Interviewer: The target is an FkbM family methyltransferase from Pseudomonadota.

Target sequence: MSVIKKFSEFFSTAALHYRAYKILIRNKRSYLYTTAWMQSLAEGKPIDNSQNAIPWMNFNIVELLDQRLNKNLNLFEFGSGYSTYFYADRVKCVTSLEYDSHWYQLLKPQVAENVKLIFQQEDIDGDYCRVIVKQQQKFDVVVVDGRDRVNCIKQSFASLSEQGVILLDDSQRERYQEGIELAEAEGFRVLHMSGLKATGGRAHRTTILYRDGNCLGI

Starting minibinder: MADVKILSKEELMARAGDDAEKRHAVDRAYDTDPDDDDLDSRWNRFLAQKQYFGLLTDADELALLASPR

The predicted pose of the binder on its target:
Amino acid sequence: MSVIKKFSEFFSTAALHYRAYKILIRNKRSYLYTTAWMQSLAEGKPIDNSQNAIPWMNFNIVELLDQRLNKNLNLFEFGSGYSTYFYADRVKCVTSLEYDSHWYQLLKPQVAENVKLIFQQEDIDGDYCRVIVKQQQKFDVVVVDGRDRVNCIKQSFASLSEQGVILLDDSQRERYQEGIELAEAEGFRVLHMSGLKATGGRAHRTTILYRDGNCLGI
Amino acid sequence: MADVKILSKEELMARAGDDAEKRHAVDRAYDTDPDDDDLDSRWNRFLAQKQYFGLLTDADELALLASPR
């Protein structure tokens, strides 16, 4: 490659990067600002433009949940955190399962009255994934964002209401594909949604496992 | 440019002790695929180490951001 060709490619790349900077960073109305991605990057945690906690999921899913969750729904989540507050504000009741005892004890005095926070040590195909069944209750939304996710999906089928859906976060991970396949075998349809999430620059995928007439109206 | 040293999960958990917020930050940052060594994975681990432990500097941040990976 000639020196002249190397210079030309360098300047073309630099011009492209400057265009991206102008459009995304200098433009305060860009997607990076309206999603609060820029503020979340500065803070190192998932927040909206009002400083409220959001789930650590891609912004397309956060927007969907903000629009479709409602006070008639019962939600179960595997993995407690910033998402717990977001769900508690939007649904009837949250049952939230945490595998770390220190995090559980920190969250316990802070959660709203409509949150049932449960501690269960993580394991593989044991008590952790079966906590949902032990509730002896149906859930409209099950969020799988903790440990042992394939088995958590498997155990959730019997605990879903007729309108129930399962959300699998980080569904791009090869090790979780079996969980999606199990849901398909159980008659669930699959909606993959990819997008940018707080503090990251690559696409992250959340999968919704659903049936016709589901509670999210999809 | 020299690689920014990101401590192992085990080293950071030992430093966190019983501090729930530090433990949670480490747990989230290391909840990745085993072979993830891209900028996103390294950036999240850097943020946990800098913001929660105070172990990395602004100069270390610039070095990480200048890295090709």

Designer: All the structures and binding effects here are computed, not measured.

Interviewer: The first trial changes the binder by Asp36Ser/Asp38Leu. True or false: this strengthens binding.

Designer: False; predicted binding gets weaker. Both aspartates sit in the loop before the binder's third helix and form salt bridges with the target's Arg202. Neither replacement is charged, which may explain the loss, but the new pose is too uncertain to show their contacts.

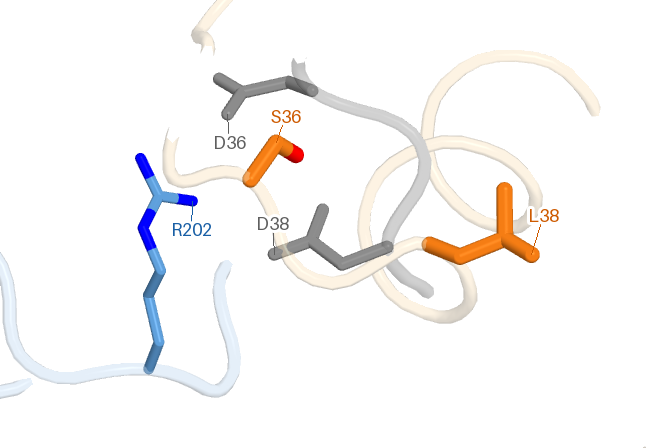
Asp36Ser/Asp38Leu near the target's Arg202, with old side chains gray, new ones orange and target residues blue. Throughout, dashed lines are the polar contacts of just the one model drawn; the description keeps to bonds found in a majority of the models.

Interviewer: If Asp40Glu/Tyr52Val were made in the starting design, would binding suffer?

Designer: No, it is predicted to hold steady. Both lie in the third helix. Glu40 keeps the hydrogen bonds to the target's Gly201 and Arg202 backbone, though the salt bridge to Arg202 goes. Tyr52 only grazes the target's Tyr82, so valine has little to lose. The start remains the incumbent, our best design so far.

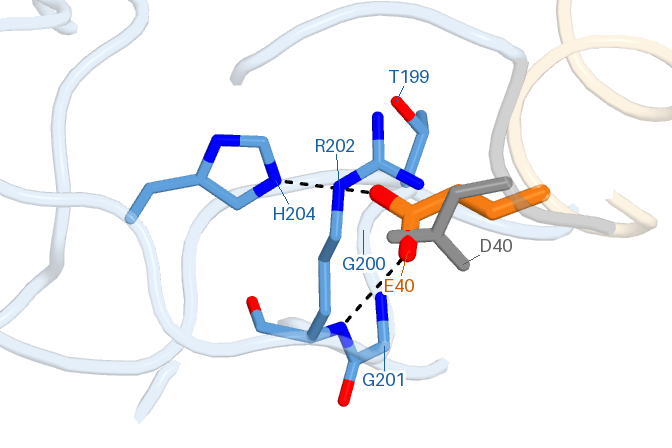
Asp40Glu beside the target's Gly200, Gly201 and Arg202.

Interviewer: Does Asp36Glu undermine what the incumbent does well?

Designer: No, it builds on it in the prediction and becomes the incumbent. This loop residue trades its salt bridge with the target's Arg202 for one with Arg173, while resting against Arg202 and hydrogen bonding to it through backbone. The extra methylene plausibly lets one acidic residue engage both arginines.

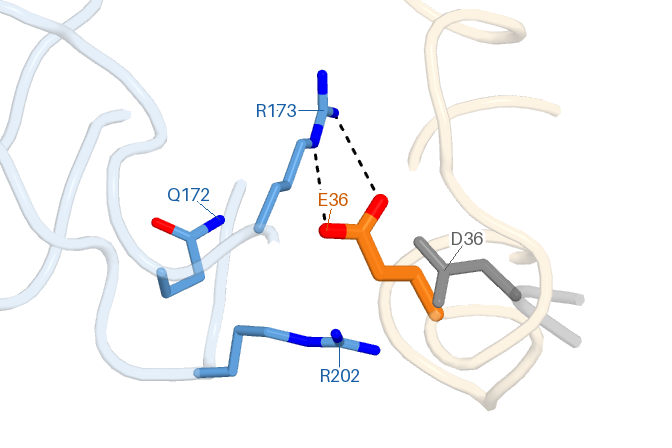
Asp36Glu with the target's Gln172, Arg173 and Arg202.

Interviewer: Classify the effect of His24Tyr/Gln51Arg on affinity: enhancing, neutral or detrimental?

Designer: Enhancing, as modelled, and both carry forward. In the second helix, His24 lies against the target's Trp103, and the larger tyrosine reaches Tyr82 too. In the third, Gln51 only brushes the target's Ala42 and Glu43, whereas arginine lies along Glu43 and hydrogen bonds to its backbone. This trial alone cannot divide the credit.

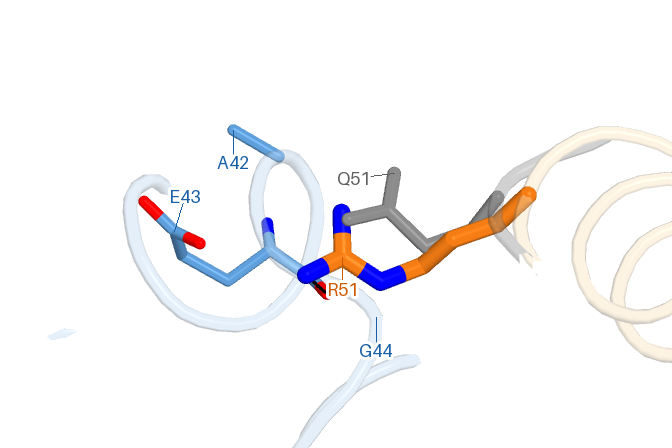
Gln51Arg beside the target's Ala42, Glu43 and Gly44.

Interviewer: After Thr57Asp, does the binder hold the target more or less avidly?

Designer: Apparently neither; computed binding looks unchanged. Position 57 is in a loop after the third helix, and neither residue makes lasting contact with the target, so the new charge presumably finds no partner. The incumbent stays.

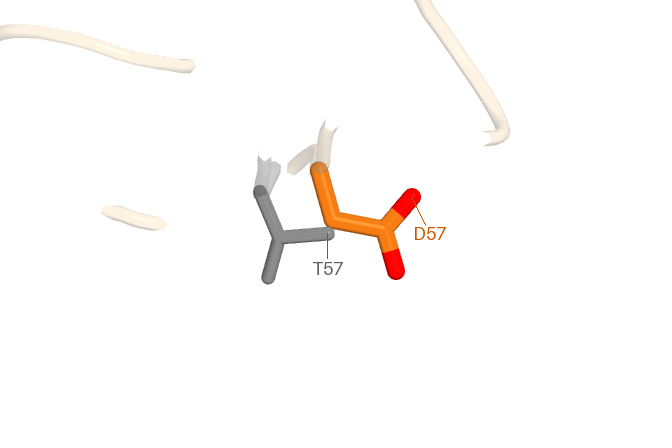
Thr57Asp, with no target residue close enough to draw.

Interviewer: In which direction does Leu47Asp push binding?

Designer: Upward, by prediction, giving a new incumbent. Leu47, in the third helix, has no stable target contact in the preceding design, and aspartate merely skims the target's Gly44. The contacts do not explain this gain.

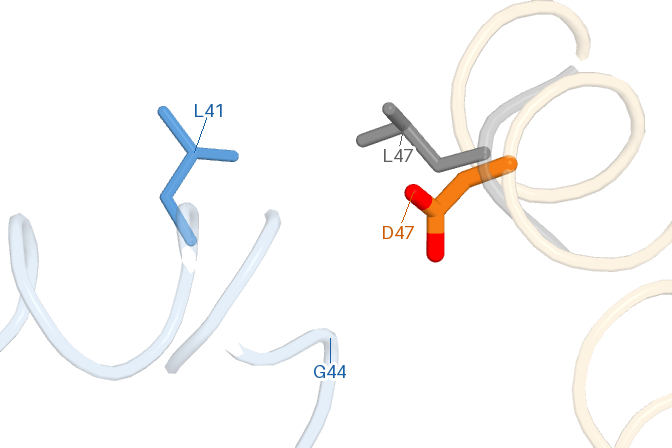
Leu47Asp near the target's Leu41 and Gly44.

Interviewer: True or false: Tyr24Arg/Glu36Ser tightens binding.

Designer: False; the model has binding weakening, so both are dropped. Arg24 still meets the target's Trp103 and hydrogen bonds to the Ser80 backbone, but leaves Tyr82. Short, neutral Ser36 gives up glutamate's contacts with the target's Gln172, Arg173 and Arg202. The binder's Asp33 picks up a salt bridge to Arg173, apparently without making up the difference.

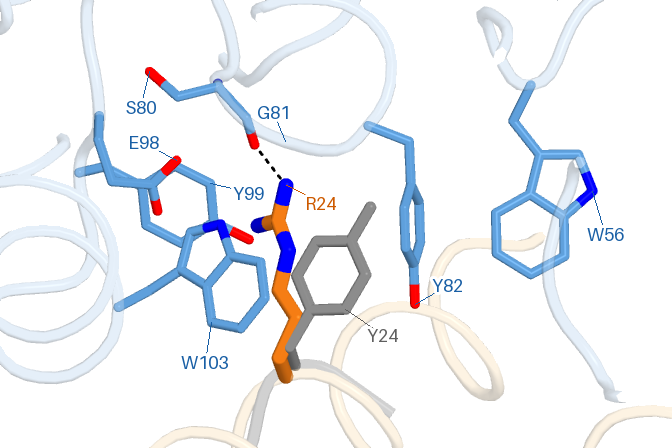
Tyr24Arg among the target's Ser80, Tyr82 and Trp103.

Interviewer: Would binding suffer with Glu36Tyr/Asp47Ser?

Designer: Yes, it is predicted to suffer badly, and the incumbent stands. Tyr36 leans on the target's Arg202 but loses the salt bridge to Arg173 and the hydrogen bond to Gln172. Ser47 loses the faint touch on the target's Gly44. Both remove an acid that earlier brought a computed gain, so either could contribute.

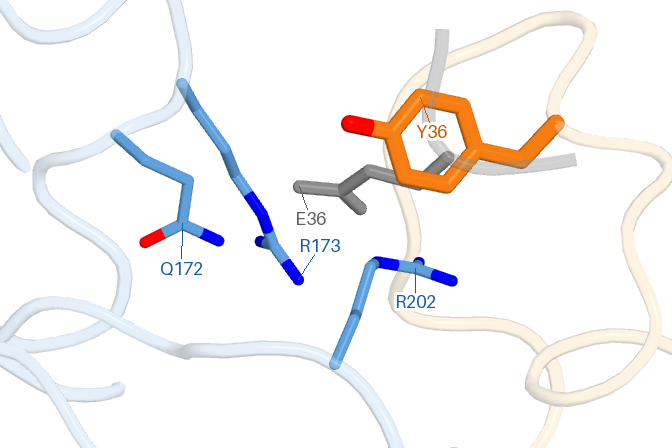
Glu36Tyr with the target's Gln172, Arg173 and Arg202.

Interviewer: Does Lys9Leu/Leu39Phe undercut the incumbent?

Designer: No, the pair improves predicted binding and takes over. Lys9, in the first helix, sits near the target's Arg147, and leucine probably relieves that repulsion between positive charges. Neither Leu9 nor Phe39, in the third helix, makes steady target contact, although the binder's Asn44 gains a hydrogen bond to the target's Thr199 backbone. Neither replacement is tested alone.

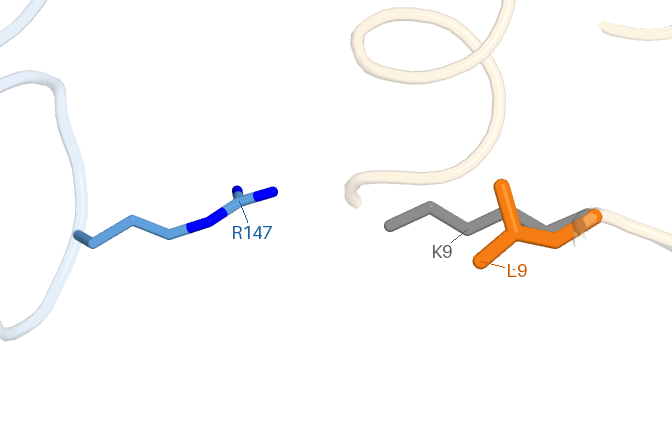
Lys9Leu near the target's Arg147.

Interviewer: How would you classify Tyr24His: enhancing, neutral or detrimental?

Designer: Neutral, in the prediction, so tyrosine stays. Histidine keeps a ring against the target's Trp103 and lets go of Tyr82. That extra contact therefore seems dispensable, hinting that Arg51 mattered more in the earlier pair, though the rest of the binder has changed since.

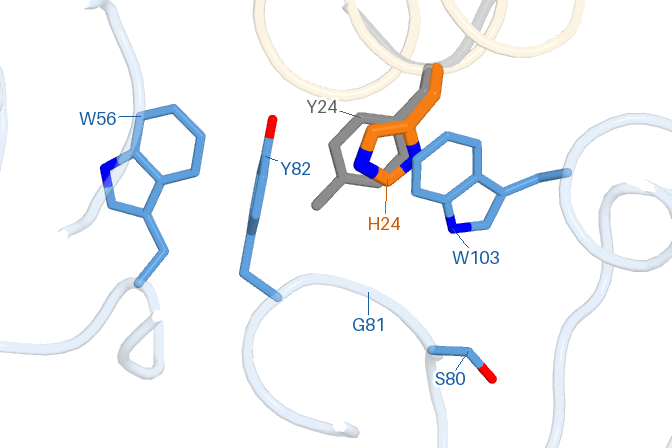
Tyr24His with the target's Tyr82 and Trp103.

Interviewer: With Arg28Gly/Glu36Trp, is the target bound more or less avidly?

Designer: Far less avidly, the model suggests, and neither is kept. Glycine removes a like charge near the target's Lys197, but also Arg28's packing on Trp56, and may loosen the binder's second helix. Trp36 lies against the target's Gln172, Arg202 and His204, without glutamate's salt bridge or hydrogen bonds. Bulk seems a poor substitute, though glycine may share the blame.

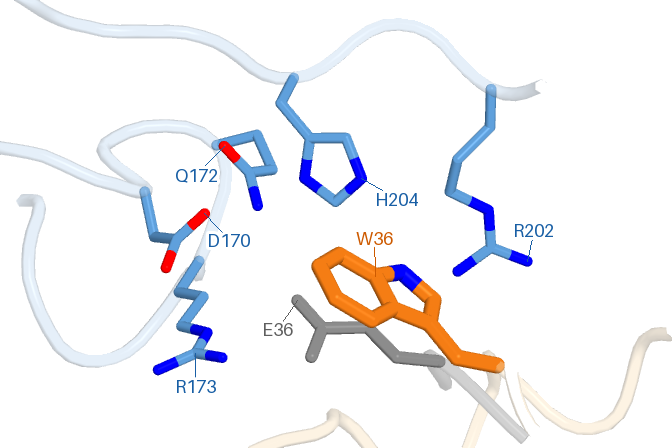
Glu36Trp near the target's Gln172, Arg173, Arg202 and His204.

Interviewer: Which way does Asp40Ser move binding?

Designer: Nowhere; predicted binding stays put, as does the incumbent. Serine retains contact with the target's Gly200 but loses the hydrogen bonds to the Gly201 and Arg202 backbone. The binder's Asp38 now nestles against that arginine, perhaps compensating. With glutamate also tolerated in its pair, position 40 looks forgiving.

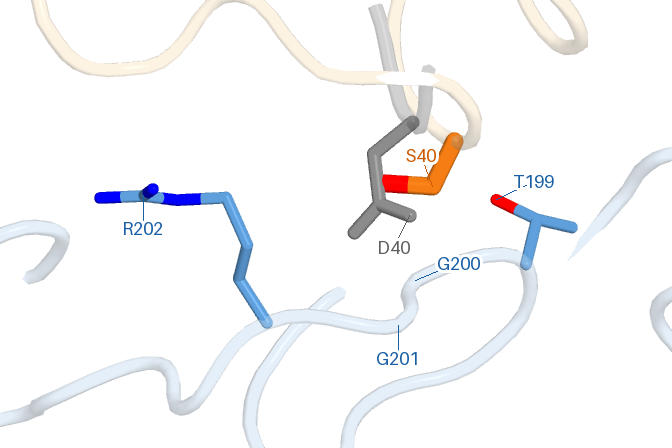
Asp40Ser beside the target's Gly200, Gly201 and Arg202.

Interviewer: True or false: Asn44Pro strengthens binding.

Designer: False; computed binding falls, and asparagine stays. From the third helix, Asn44 hydrogen bonds to both the side chain and backbone of the target's Thr199. Proline can do neither and tends to distort helices. That may be why the binder's Glu36 also shifts from the target's Gln172 and Arg173 to a salt bridge with Arg202.

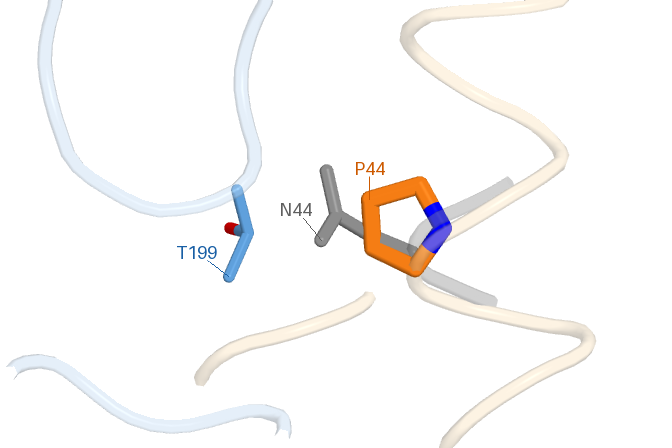
Asn44Pro beside the target's Thr199.

Interviewer: If Asp18Phe/Glu21Val were made, would binding suffer?

Designer: Yes, severely by prediction, so the pair is discarded. Asp18, in the loop before the second helix, hydrogen bonds to the target's His102 and sits against it; phenylalanine makes no lasting contact. Glu21, in that helix, lies on the target's Leu106, while shorter valine scarcely reaches it or Trp103. Greasier side chains seem to offer little when they miss the surface.

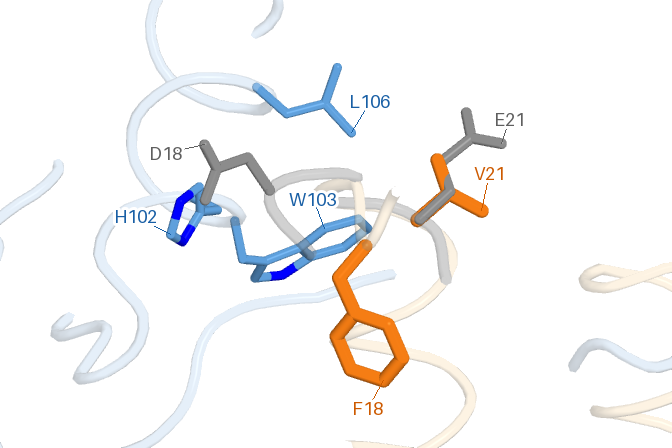
Asp18Phe/Glu21Val near the target's His102, Trp103 and Leu106.

Interviewer: Does Arg23Tyr undermine the incumbent's hold on the target?

Designer: Yes, it does in the model, and arginine is retained. In the second helix, Arg23 forms a salt bridge with the target's Asp100 and a hydrogen bond to His102. Tyrosine hydrogen bonds to Asp100 and spreads over His102, Trp103 and Leu106, but has no charge. Nearby contacts rearrange, and the binder's Asp27 loses its hydrogen bond to the target's Tyr99. Broader packing apparently cannot replace the charged pairing.

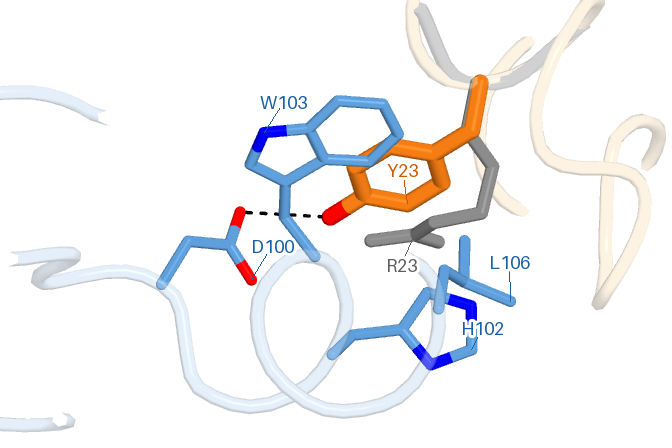
Arg23Tyr with the target's Asp100, His102, Trp103 and Leu106, the old binder laid onto the new pose.

Interviewer: Is Tyr24Arg/Glu36Asp enhancing, neutral or detrimental?

Designer: Detrimental to predicted affinity, leaving the incumbent in place. Arg24 again trades the target's Tyr82 for the Ser80 backbone. Asp36 returns to a salt bridge with the target's Arg202, abandoning Gln172 and Arg173. This fits the earlier sign that length matters at position 36 even with charge preserved, though Arg24 may cost something too.

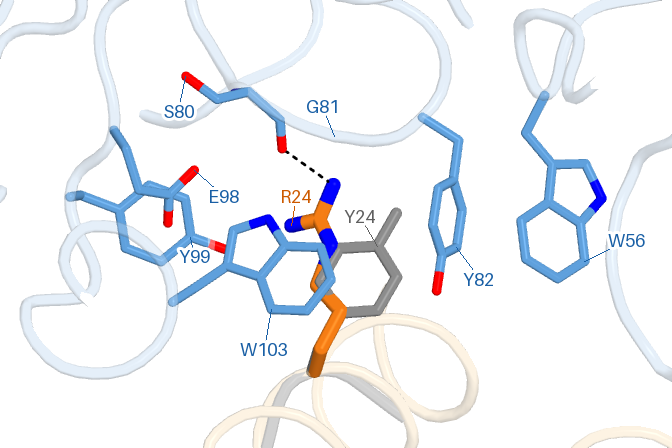
Tyr24Arg beside the target's Ser80, Tyr82 and Trp103.

Interviewer: After Asp27Leu, does the binder grip more or less avidly?

Designer: Neither, it seems; modelled binding is about the same, and aspartate stays. Leucine, in the second helix, still packs against the target's Tyr99 but loses the hydrogen bond to it and the salt bridge to Arg147. Perhaps nonpolar contact with the ring offsets those losses.

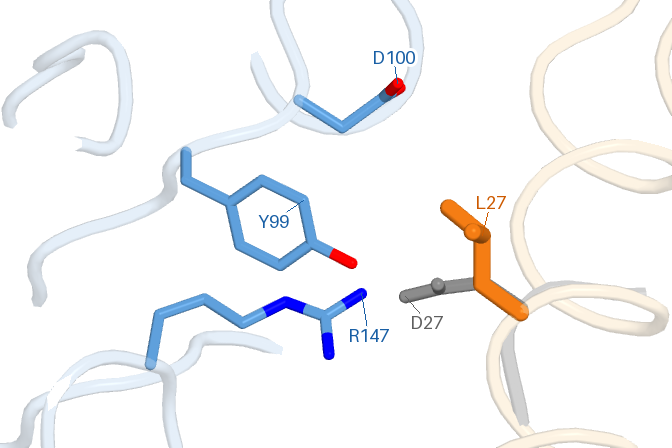
Asp27Leu near the target's Tyr99, Asp100 and Arg147.

Interviewer: Which design comes out best overall?

Designer: The one carrying Lys9Leu/His24Tyr/Asp36Glu/Leu39Phe/Leu47Asp/Gln51Arg. It is predicted to bind far better than the start, and its interface is modelled with confidence.

Final sequence: MADVKILSLEELMARAGDDAEKRYAVDRAYDTDPDEDDFDSRWNRFDAQKRYFGLLTDADELALLASPR

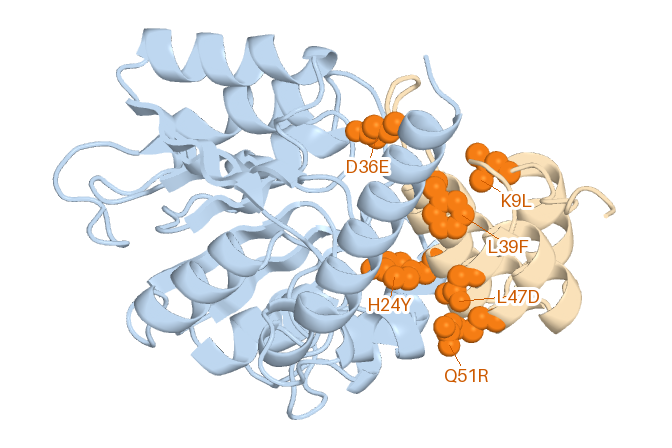
The final complex, with the target pale blue, the binder pale orange and side chains that differ from the start as orange spheres.

Interviewer: So what does this target want from a binder?

Designer: The predictions favor an acidic loop facing the target's arginines. Glutamate at binder position 36 reaches Gln172, Arg173 and Arg202. The binder's Asp31, Asp33 and Asp38 add salt bridges across the target's Arg149, Arg173, Arg175 and Arg202, although none is tested alone.

Around the target's Asp100, His102, Trp103 and Leu106, they favor the binder's Arg23, a ring at 24, and keeping Asp18 and Glu21 together. In the third helix, they favor Asn44 for hydrogen bonding to the target's Thr199, Asp47 for unclear reasons, and probably Arg51 against the target's Glu43. Positions 27, 40 and 57 tolerate the replacements tried.

They argue against proline at 44, tyrosine at 23 and, more tentatively, a positive charge at 9 near the target's Arg147. Shorter or aromatic residues at 36 also look best avoided: every trial that removes that glutamate lowers predicted binding, though always alongside a second replacement.